# Reading a nanobody interface with a Bacillus DUF6908 protein

The target, a DUF6908 domain-containing protein from Bacillus (possibly a single domain of it): MEFKQFRKILEQIIVKYSGMTLVEFMKTEEKTVKIEKEGFLTFTIEKCVDTLYIGYYREENGDLISDPIFVFQLKNNFWFPVRLEQYIQDTEIGNFDATSKYYYYPKRFKSVKNFASQCSREWKEYYLAR

The starting binder, a nanobody: EVQLVESGGGVVQPGGSLRLSCAASGFTFKNAPLYWYRQAAGIERELIASIRHSGSTAYVDSVKGRFTISRDNSENTMYLQMNSLRAEDTGLYYCAAREFTLTAGVDNDPKYWGQGTLVTVSS

The predicted pose of the binder on its target:
Amino acid sequence: MEFKQFRKILEQIIVKYSGMTLVEFMKTEEKTVKIEKEGFLTFTIEKCVDTLYIGYYREENGDLISDPIFVFQLKNNFWFPVRLEQYIQDTEIGNFDATSKYYYYPKRFKSVKNFASQCSREWKEYYLAR
Amino acid sequence: EVQLVESGGGVVQPGGSLRLSCAASGFTFKNAPLYWYRQAAGIERELIASIRHSGSTAYVDSVKGRFTISRDNSENTMYLQMNSLRAEDTGLYYCAAREFTLTAGVDNDPKYWGQGTLVTVSS
């Protein structure tokens, strides 16, 4: 259900670059962390209310484009994956129904989880290595 | 100079509806994250809704299902549709914006704020 490896790596990145403990970060209603690394687009972690956005933006013809941005809804100490935003298309992975029960699309979920795992391993090397 | 000007506040009975507008100028509106905050007497301002450049929205639990944030990039205007209003929704409503930049660092609260529009929900 949850992207555990991705979450573990991202929590370490948040702690390293936000200037906050993870508890403090999760209590904020609005927080943005932007990390520059030579040769890469700016890596962005954004929390707004109960939604977390993680990944890269680029600019095309004055338009800001998500590519990729992984989107999670934070609920009951879980990172529920809900969407992947990419230049070509956005992929809905899951959501919550009217009774606040999480549902997901199994094939999309598996595909995006594999991609997220790959990204997080690269981000560990880029942003957590010494 | 950046300007955000709210309008549409007023007095309404419980269960009623209001639509707030926020007219913006002086920044690249289409790329900016935009926000509605509210402040009741004696309480700190609270974030209630946000909308990103992508159209993605987030809401606090107390307004989910009742309030809808939207943006019209051609008019540089953000909206808040408030339905099923309750007495606890009474307060001063502010629009706010973040300047989008890719400069490294940690950003806290939005940089630009309007003066607020008053919403009163009473019988």

The site consists mostly of target strands and neighbouring loops. The binder's CDR1 and CDR2 reach a surface that includes target Glu46, Tyr53, Tyr57 and Leu64. CDR3 pairs its backbone with target Thr32 and Lys34, while the framework meets target Glu29, Val49 and Asp50.

All structures and effects on binding described here come from computational prediction, not laboratory tests. Numbering is sequential along each chain and follows no antibody scheme. Each round edits the baseline, the best design so far.

## Round 1: p.Val106Tyr

With p.Val106Tyr, the predicted association deteriorates. In CDR3, Val106 rests against target Ser18, Lys31 and Val33. Tyrosine keeps the Lys31 contact and hydrogen bonds to the backbone of target Tyr17, but gives up Ser18 and Val33, and contacts shift elsewhere too. The large ring probably fits this spot less well, so valine stays.

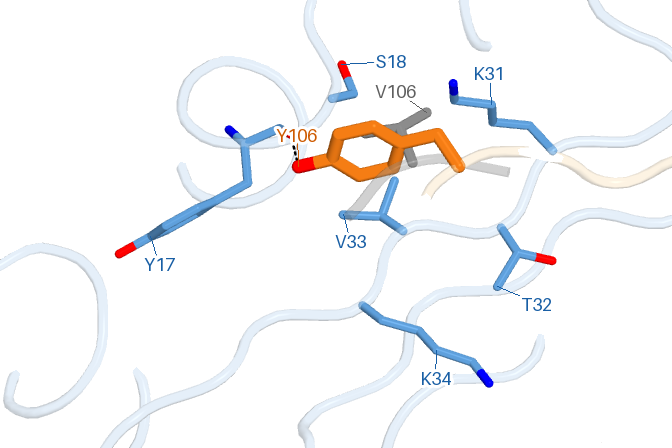
The p.Val106Tyr edit near target Tyr17, Ser18, Lys31 and Val33, with the old side chain gray, the new one orange and target residues blue. Throughout, dashed lines are the polar contacts of just the one model drawn; some don't hold up in repeat predictions, and the text doesn't count them.

## Round 2: p.Asp107His

The p.Asp107His variant is predicted to associate less readily than the baseline. This CDR3 position keeps its backbone bond to target Thr32, but a salt bridge with target Lys34 gives way to simple packing. Binder Thr101 also loses a hydrogen bond to that lysine. A negative charge appears useful here, and aspartate is retained.

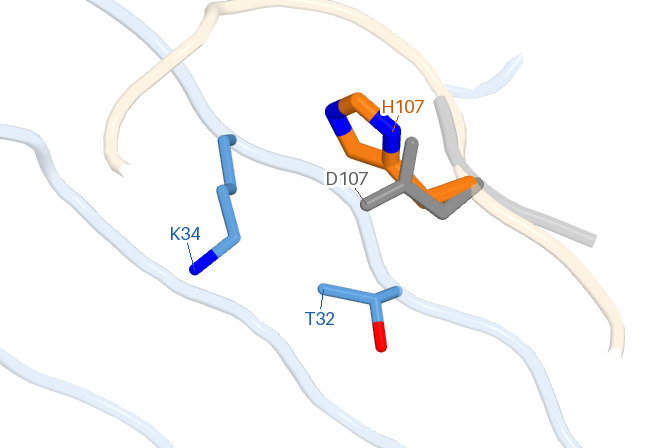
The p.Asp107His edit beside target Thr32 and Lys34.

## Round 3: p.Ala58Thr

Once p.Ala58Thr is in the sequence, affinity is expected to be about the same. Ala58 of CDR2 lies against target Cys48 and Val49. Threonine preserves these contacts and adds hydrogen bonds to target Thr51 and Tyr53. The bonds may only repay the cost of stripping water from polar groups, and the edit is not kept.

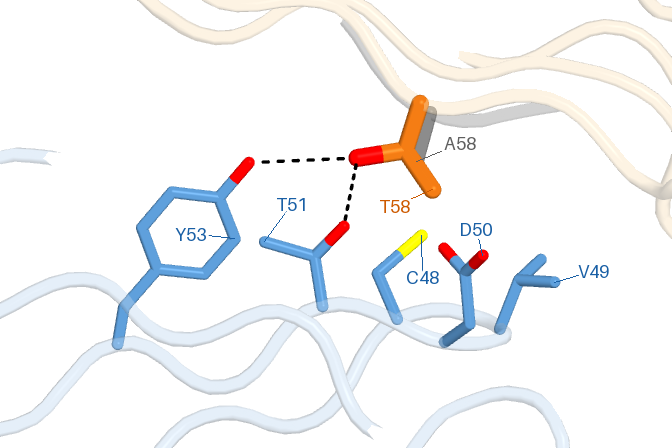
The p.Ala58Thr edit with target Cys48, Val49, Thr51 and Tyr53.

## Round 4: p.Tyr59Trp

Relative to the baseline, p.Tyr59Trp hardly alters the modelled association. Tyr59 of CDR2 only grazes target Val49 and Asp50, and tryptophan just brushes Val49. Elsewhere, binder Lys64 loses its salt bridge with target Asp50, while the backbone of binder Thr103 bonds to target Lys34. These shifts may offset each other. Tyrosine remains.

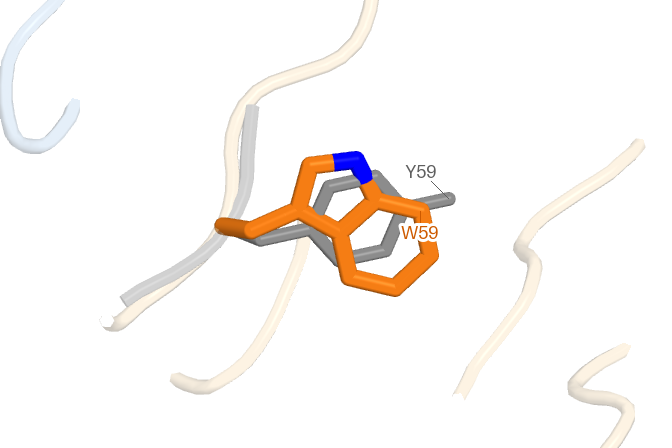
The p.Tyr59Trp edit, with no target residue near enough to draw.

## Round 5: p.Ser56Met

With p.Ser56Met, the computed association seems to hold. Ser56 of CDR2 hydrogen bonds to target Tyr53 and Arg83. Methionine forfeits those bonds and lays its flexible chain against Arg83, apparently an even trade. The baseline keeps serine.

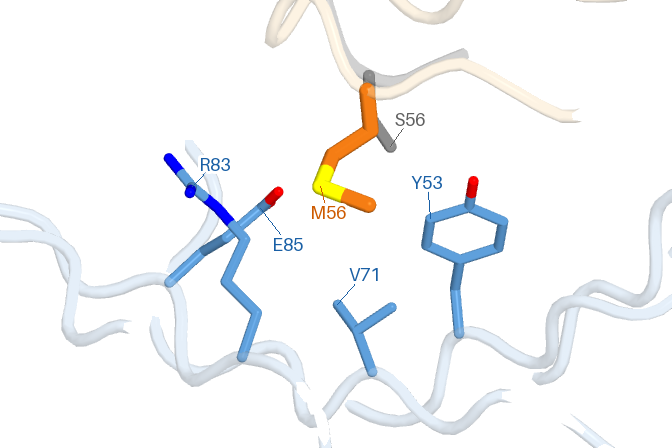
The p.Ser56Met edit among target Tyr53, Val71, Arg83 and Glu85.

## Round 6: p.Val106Leu

The p.Val106Leu variant is modelled as associating less readily. Leucine still meets target Val33 but loses Ser18 and Lys31, and binder Leu102 no longer rests against target Thr42. Leucine is as nonpolar as valine, so hydrophobicity seems insufficient. Together with the tyrosine result, this suggests a preference for the compact, beta-branched valine, which stays.

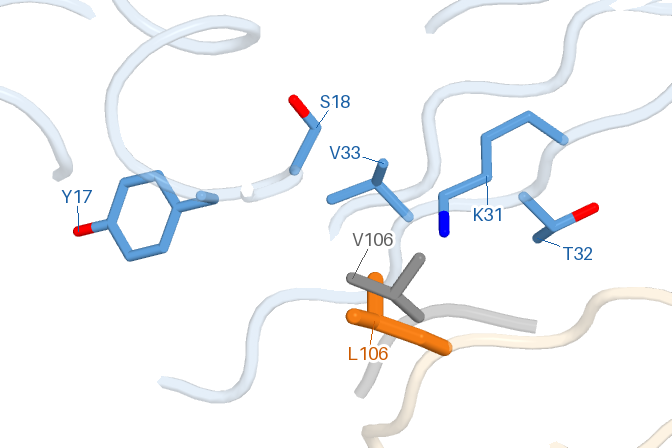
The p.Val106Leu edit near target Ser18, Lys31 and Val33.

## Round 7: p.Ser50Leu

Once p.Ser50Leu is present, predicted affinity is far lower. Ser50 of CDR2 makes only glancing contact with target Cys48, yet the leucine variant cannot be placed reliably on the target. There are no dependable new contacts to interpret, though a lack of room is plausible. The edit is dropped.

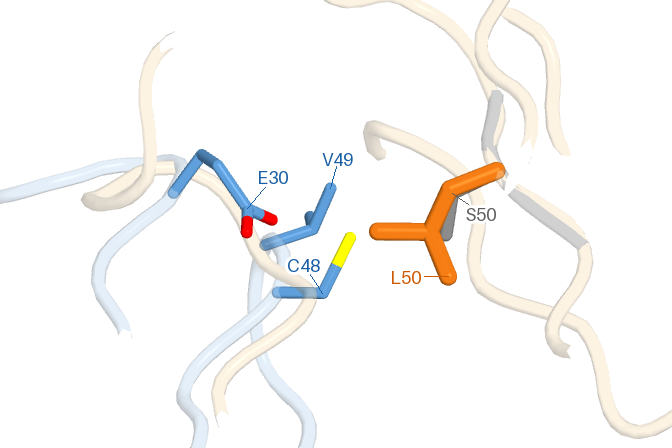
The p.Ser50Leu variant overlaid on the baseline pose, with target Glu30, Cys48 and Val49.

## Round 8: p.Tyr59Ile

Compared with the baseline, p.Tyr59Ile leaves the predicted association much as it was. Tyrosine skims target Val49 and Asp50, and isoleucine skims Val49 alone. Aromatic and aliphatic replacements fare alike, suggesting a tolerant position at the rim. The baseline is unchanged.

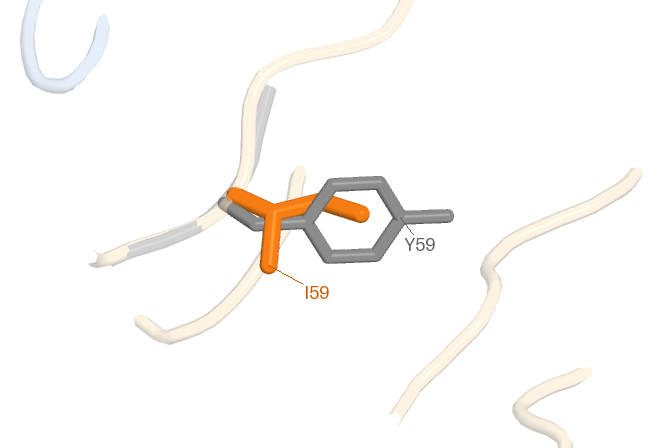
The p.Tyr59Ile edit, with no target residue within drawing distance.

## Round 9: p.Ser50Phe

With p.Ser50Phe, the modelled association deteriorates sharply. Where serine sits lightly beside target Cys48, phenylalanine leaves the binding arrangement uncertain, as leucine does. The likely lesson is that this position cannot take hydrophobic bulk: a residue with little contact is not necessarily free to change. Serine stays.

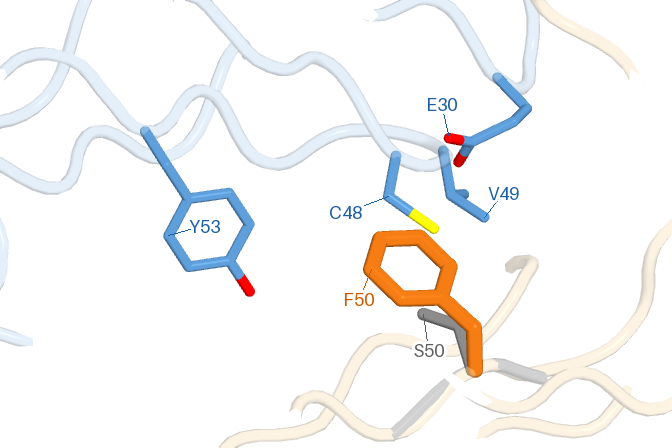
The p.Ser50Phe variant overlaid on the baseline pose, with target Glu30, Cys48, Val49 and Tyr53.

## Round 10: p.Pro33Phe

The p.Pro33Phe variant is predicted to associate more readily and becomes the baseline. Pro33 of CDR1 has no lasting contact with the target, whereas phenylalanine reaches target Tyr57 and Leu64, joining binder His53 and Phe100 on that patch. Covering more nonpolar surface probably outweighs the losses elsewhere, which include the bond from binder Ser56 to target Arg83 and the packing of binder Leu102 against target Thr42.

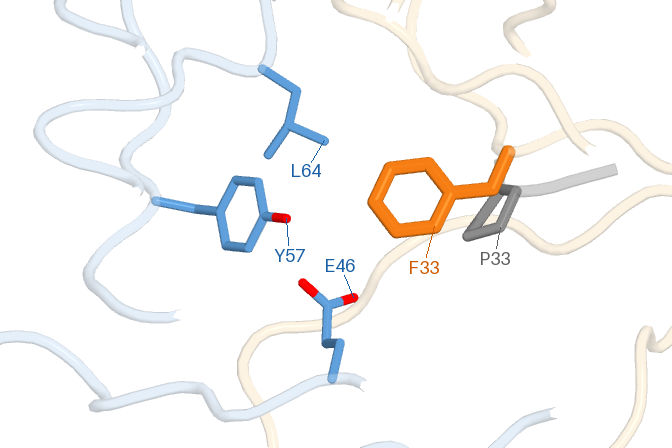
The p.Pro33Phe edit with target Glu46, Tyr57 and Leu64.

## Round 11: p.Phe33Tyr

Once p.Phe33Tyr is introduced, expected affinity is lower than that of the new baseline. The ring leaves target Tyr57 and Leu64 and instead hydrogen bonds to target Glu46. Binder His53 and Ser54 also lose their bonds to target Ser66 and Glu85, respectively. The added hydroxyl seems to draw the ring away from a more useful nonpolar contact, so Phe33 carries forward.

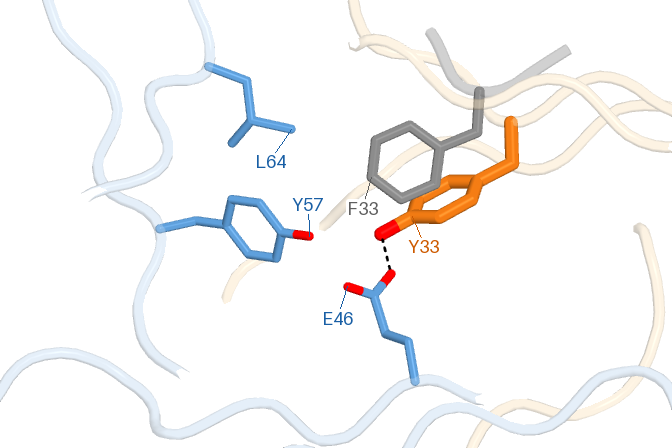
The p.Phe33Tyr edit with target Glu46, Tyr57 and Leu64.

## Round 12: p.Ser54Ala

Relative to the baseline, p.Ser54Ala weakens the computed association. In the baseline, Ser54 of CDR2 hydrogen bonds to target Glu85. Alanine lacks the hydroxyl and makes only marginal contact, and nearby binder Ser56 loses its bond to target Tyr53. The serine appears to support a small polar network and is retained.

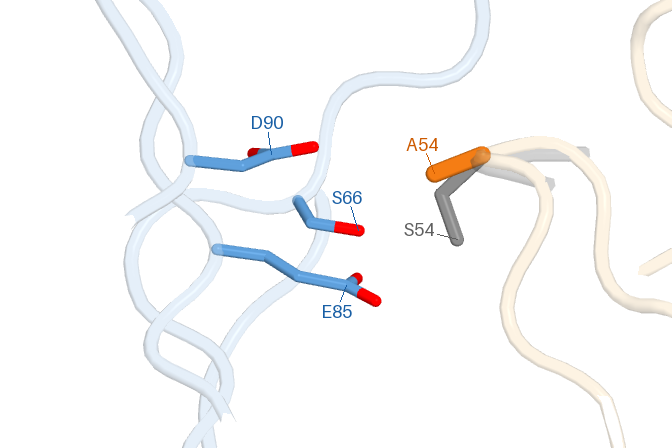
The p.Ser54Ala edit near target Ser66, Glu85 and Asp90.

## Round 13: p.Arg52His

With p.Arg52His, the predicted association worsens. Arg52 of CDR2 forms a salt bridge with target Glu46, lies along Tyr53 and hydrogen bonds to Tyr57. Histidine keeps the Tyr53 contact but offers Glu46 only a hydrogen bond and misses Tyr57. Being shorter and mostly neutral, it probably cannot match arginine's reach and charge. Arginine stays.

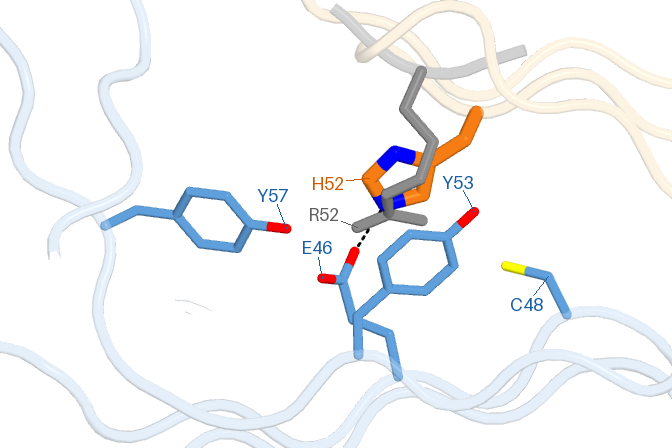
The p.Arg52His edit with target Glu46, Cys48, Tyr53 and Tyr57.

## Round 14: p.Ser56Asp

The p.Ser56Asp variant is expected to associate about as readily as the baseline. Aspartate preserves serine's contacts with target Tyr53 and adds a salt bridge with target Arg83. Other contacts come and go: binder Phe33, for example, loses target Tyr57, while binder Leu102 settles back against Thr42. A new charge pair need not bring a net gain, and the edit is set aside.

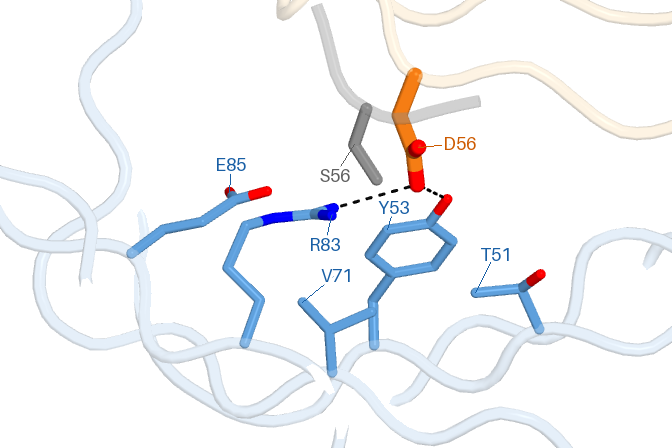
The p.Ser56Asp edit among target Thr51, Tyr53, Arg83 and Glu85.

## Round 15: p.Arg52Trp

Once p.Arg52Trp is in place, predicted affinity falls steeply, and no trustworthy binding geometry emerges. A neutral indole cannot reproduce arginine's salt bridge with target Glu46, and it may crowd target Tyr53 and Tyr57. This inference agrees with the histidine result, and Arg52 remains.

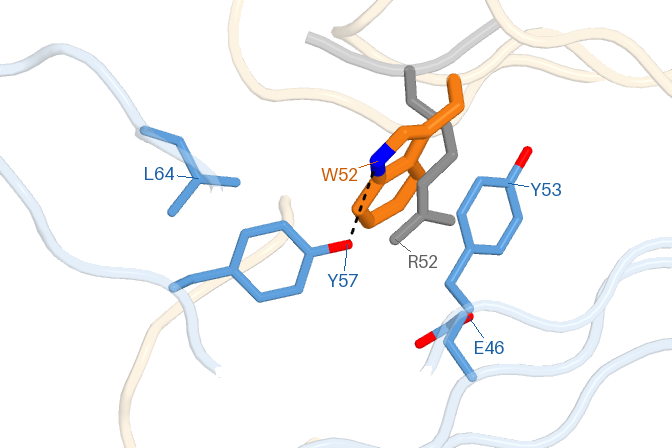
The p.Arg52Trp edit with target Glu46, Tyr53, Tyr57 and Leu64.

## Round 16: p.His53Asn

Against the baseline, p.His53Asn weakens the modelled association. His53 of CDR2 sits against target Tyr57 and Leu64 and hydrogen bonds to Ser66. Asparagine exchanges all this for a bond to the Leu64 backbone, and binder Phe33 also loses Tyr57 and Leu64. The histidine ring may help organize the whole cluster, and it is kept.

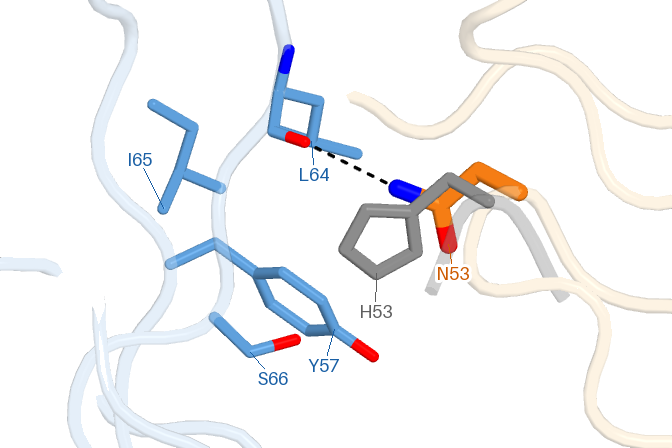
The p.His53Asn edit near target Tyr57, Leu64, Ile65 and Ser66.

## Round 17: p.Leu102Tyr

With p.Leu102Tyr, the predicted association improves greatly, giving a new baseline. Leu102 of CDR3 holds target Thr42 only through a backbone hydrogen bond. Tyrosine keeps that bond and also presses against Thr42. The backbones of binder Thr103 and Ala104 gain bonds to target Lys34 and Glu36, respectively, although binder Val106 loses target Val33. The flat ring may steady the loop against the target, which could explain a gain so large for a modest local change.

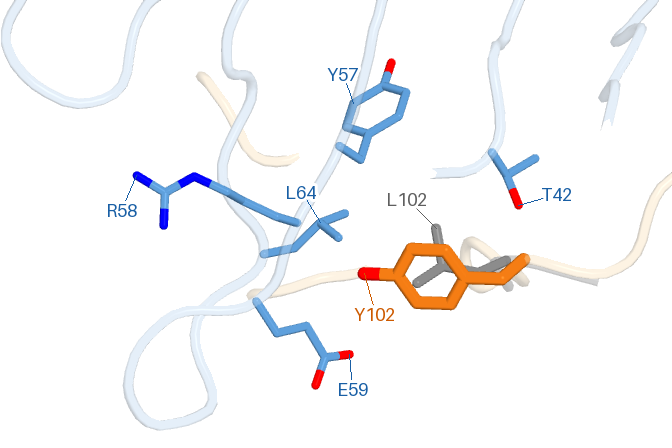
The p.Leu102Tyr edit with target Thr42, Tyr57, Arg58, Glu59 and Leu64.

## What this target wants from a binder

The best design carries p.Pro33Phe + p.Leu102Tyr. It is predicted to bind far better than the start, and its interface is modelled with confidence.

Its sequence: EVQLVESGGGVVQPGGSLRLSCAASGFTFKNAFLYWYRQAAGIERELIASIRHSGSTAYVDSVKGRFTISRDNSENTMYLQMNSLRAEDTGLYYCAAREFTYTAGVDNDPKYWGQGTLVTVSS

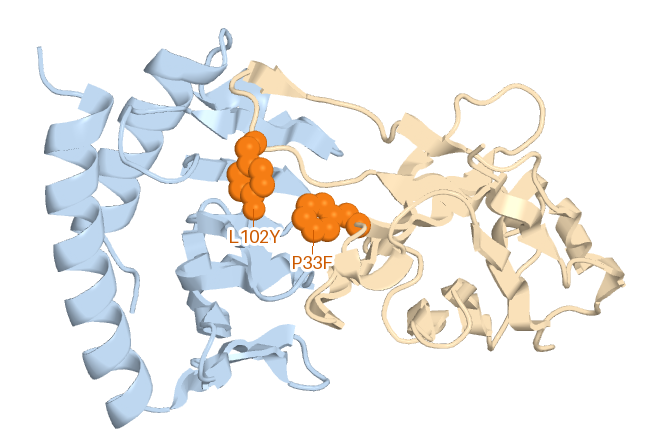
The whole complex, with the target pale blue, the binder pale orange and the side chains from p.Pro33Phe + p.Leu102Tyr as orange spheres.

The predictions favor rings over target Tyr57 and Leu64, supplied by binder Phe33 and His53 alongside the untested Phe100. In CDR3 they favor tyrosine at 102 against target Thr42 and a compact valine at 106, within a loop whose backbone bonds to target Thr32, Lys34 and Glu36. The preferred polar partners are a long, positive Arg52 for target Glu46, a negative Asp107 for target Lys34, and the Ser54 hydroxyl for target Glu85.

Binder positions 56, 58 and 59 accept the replacements tried without clear benefit. The predictions argue against a hydroxyl on the ring at 33, larger side chains at 106 and loss of the charges at 52 and 107. Above all, they disfavor hydrophobic bulk at 50 and tryptophan at 52.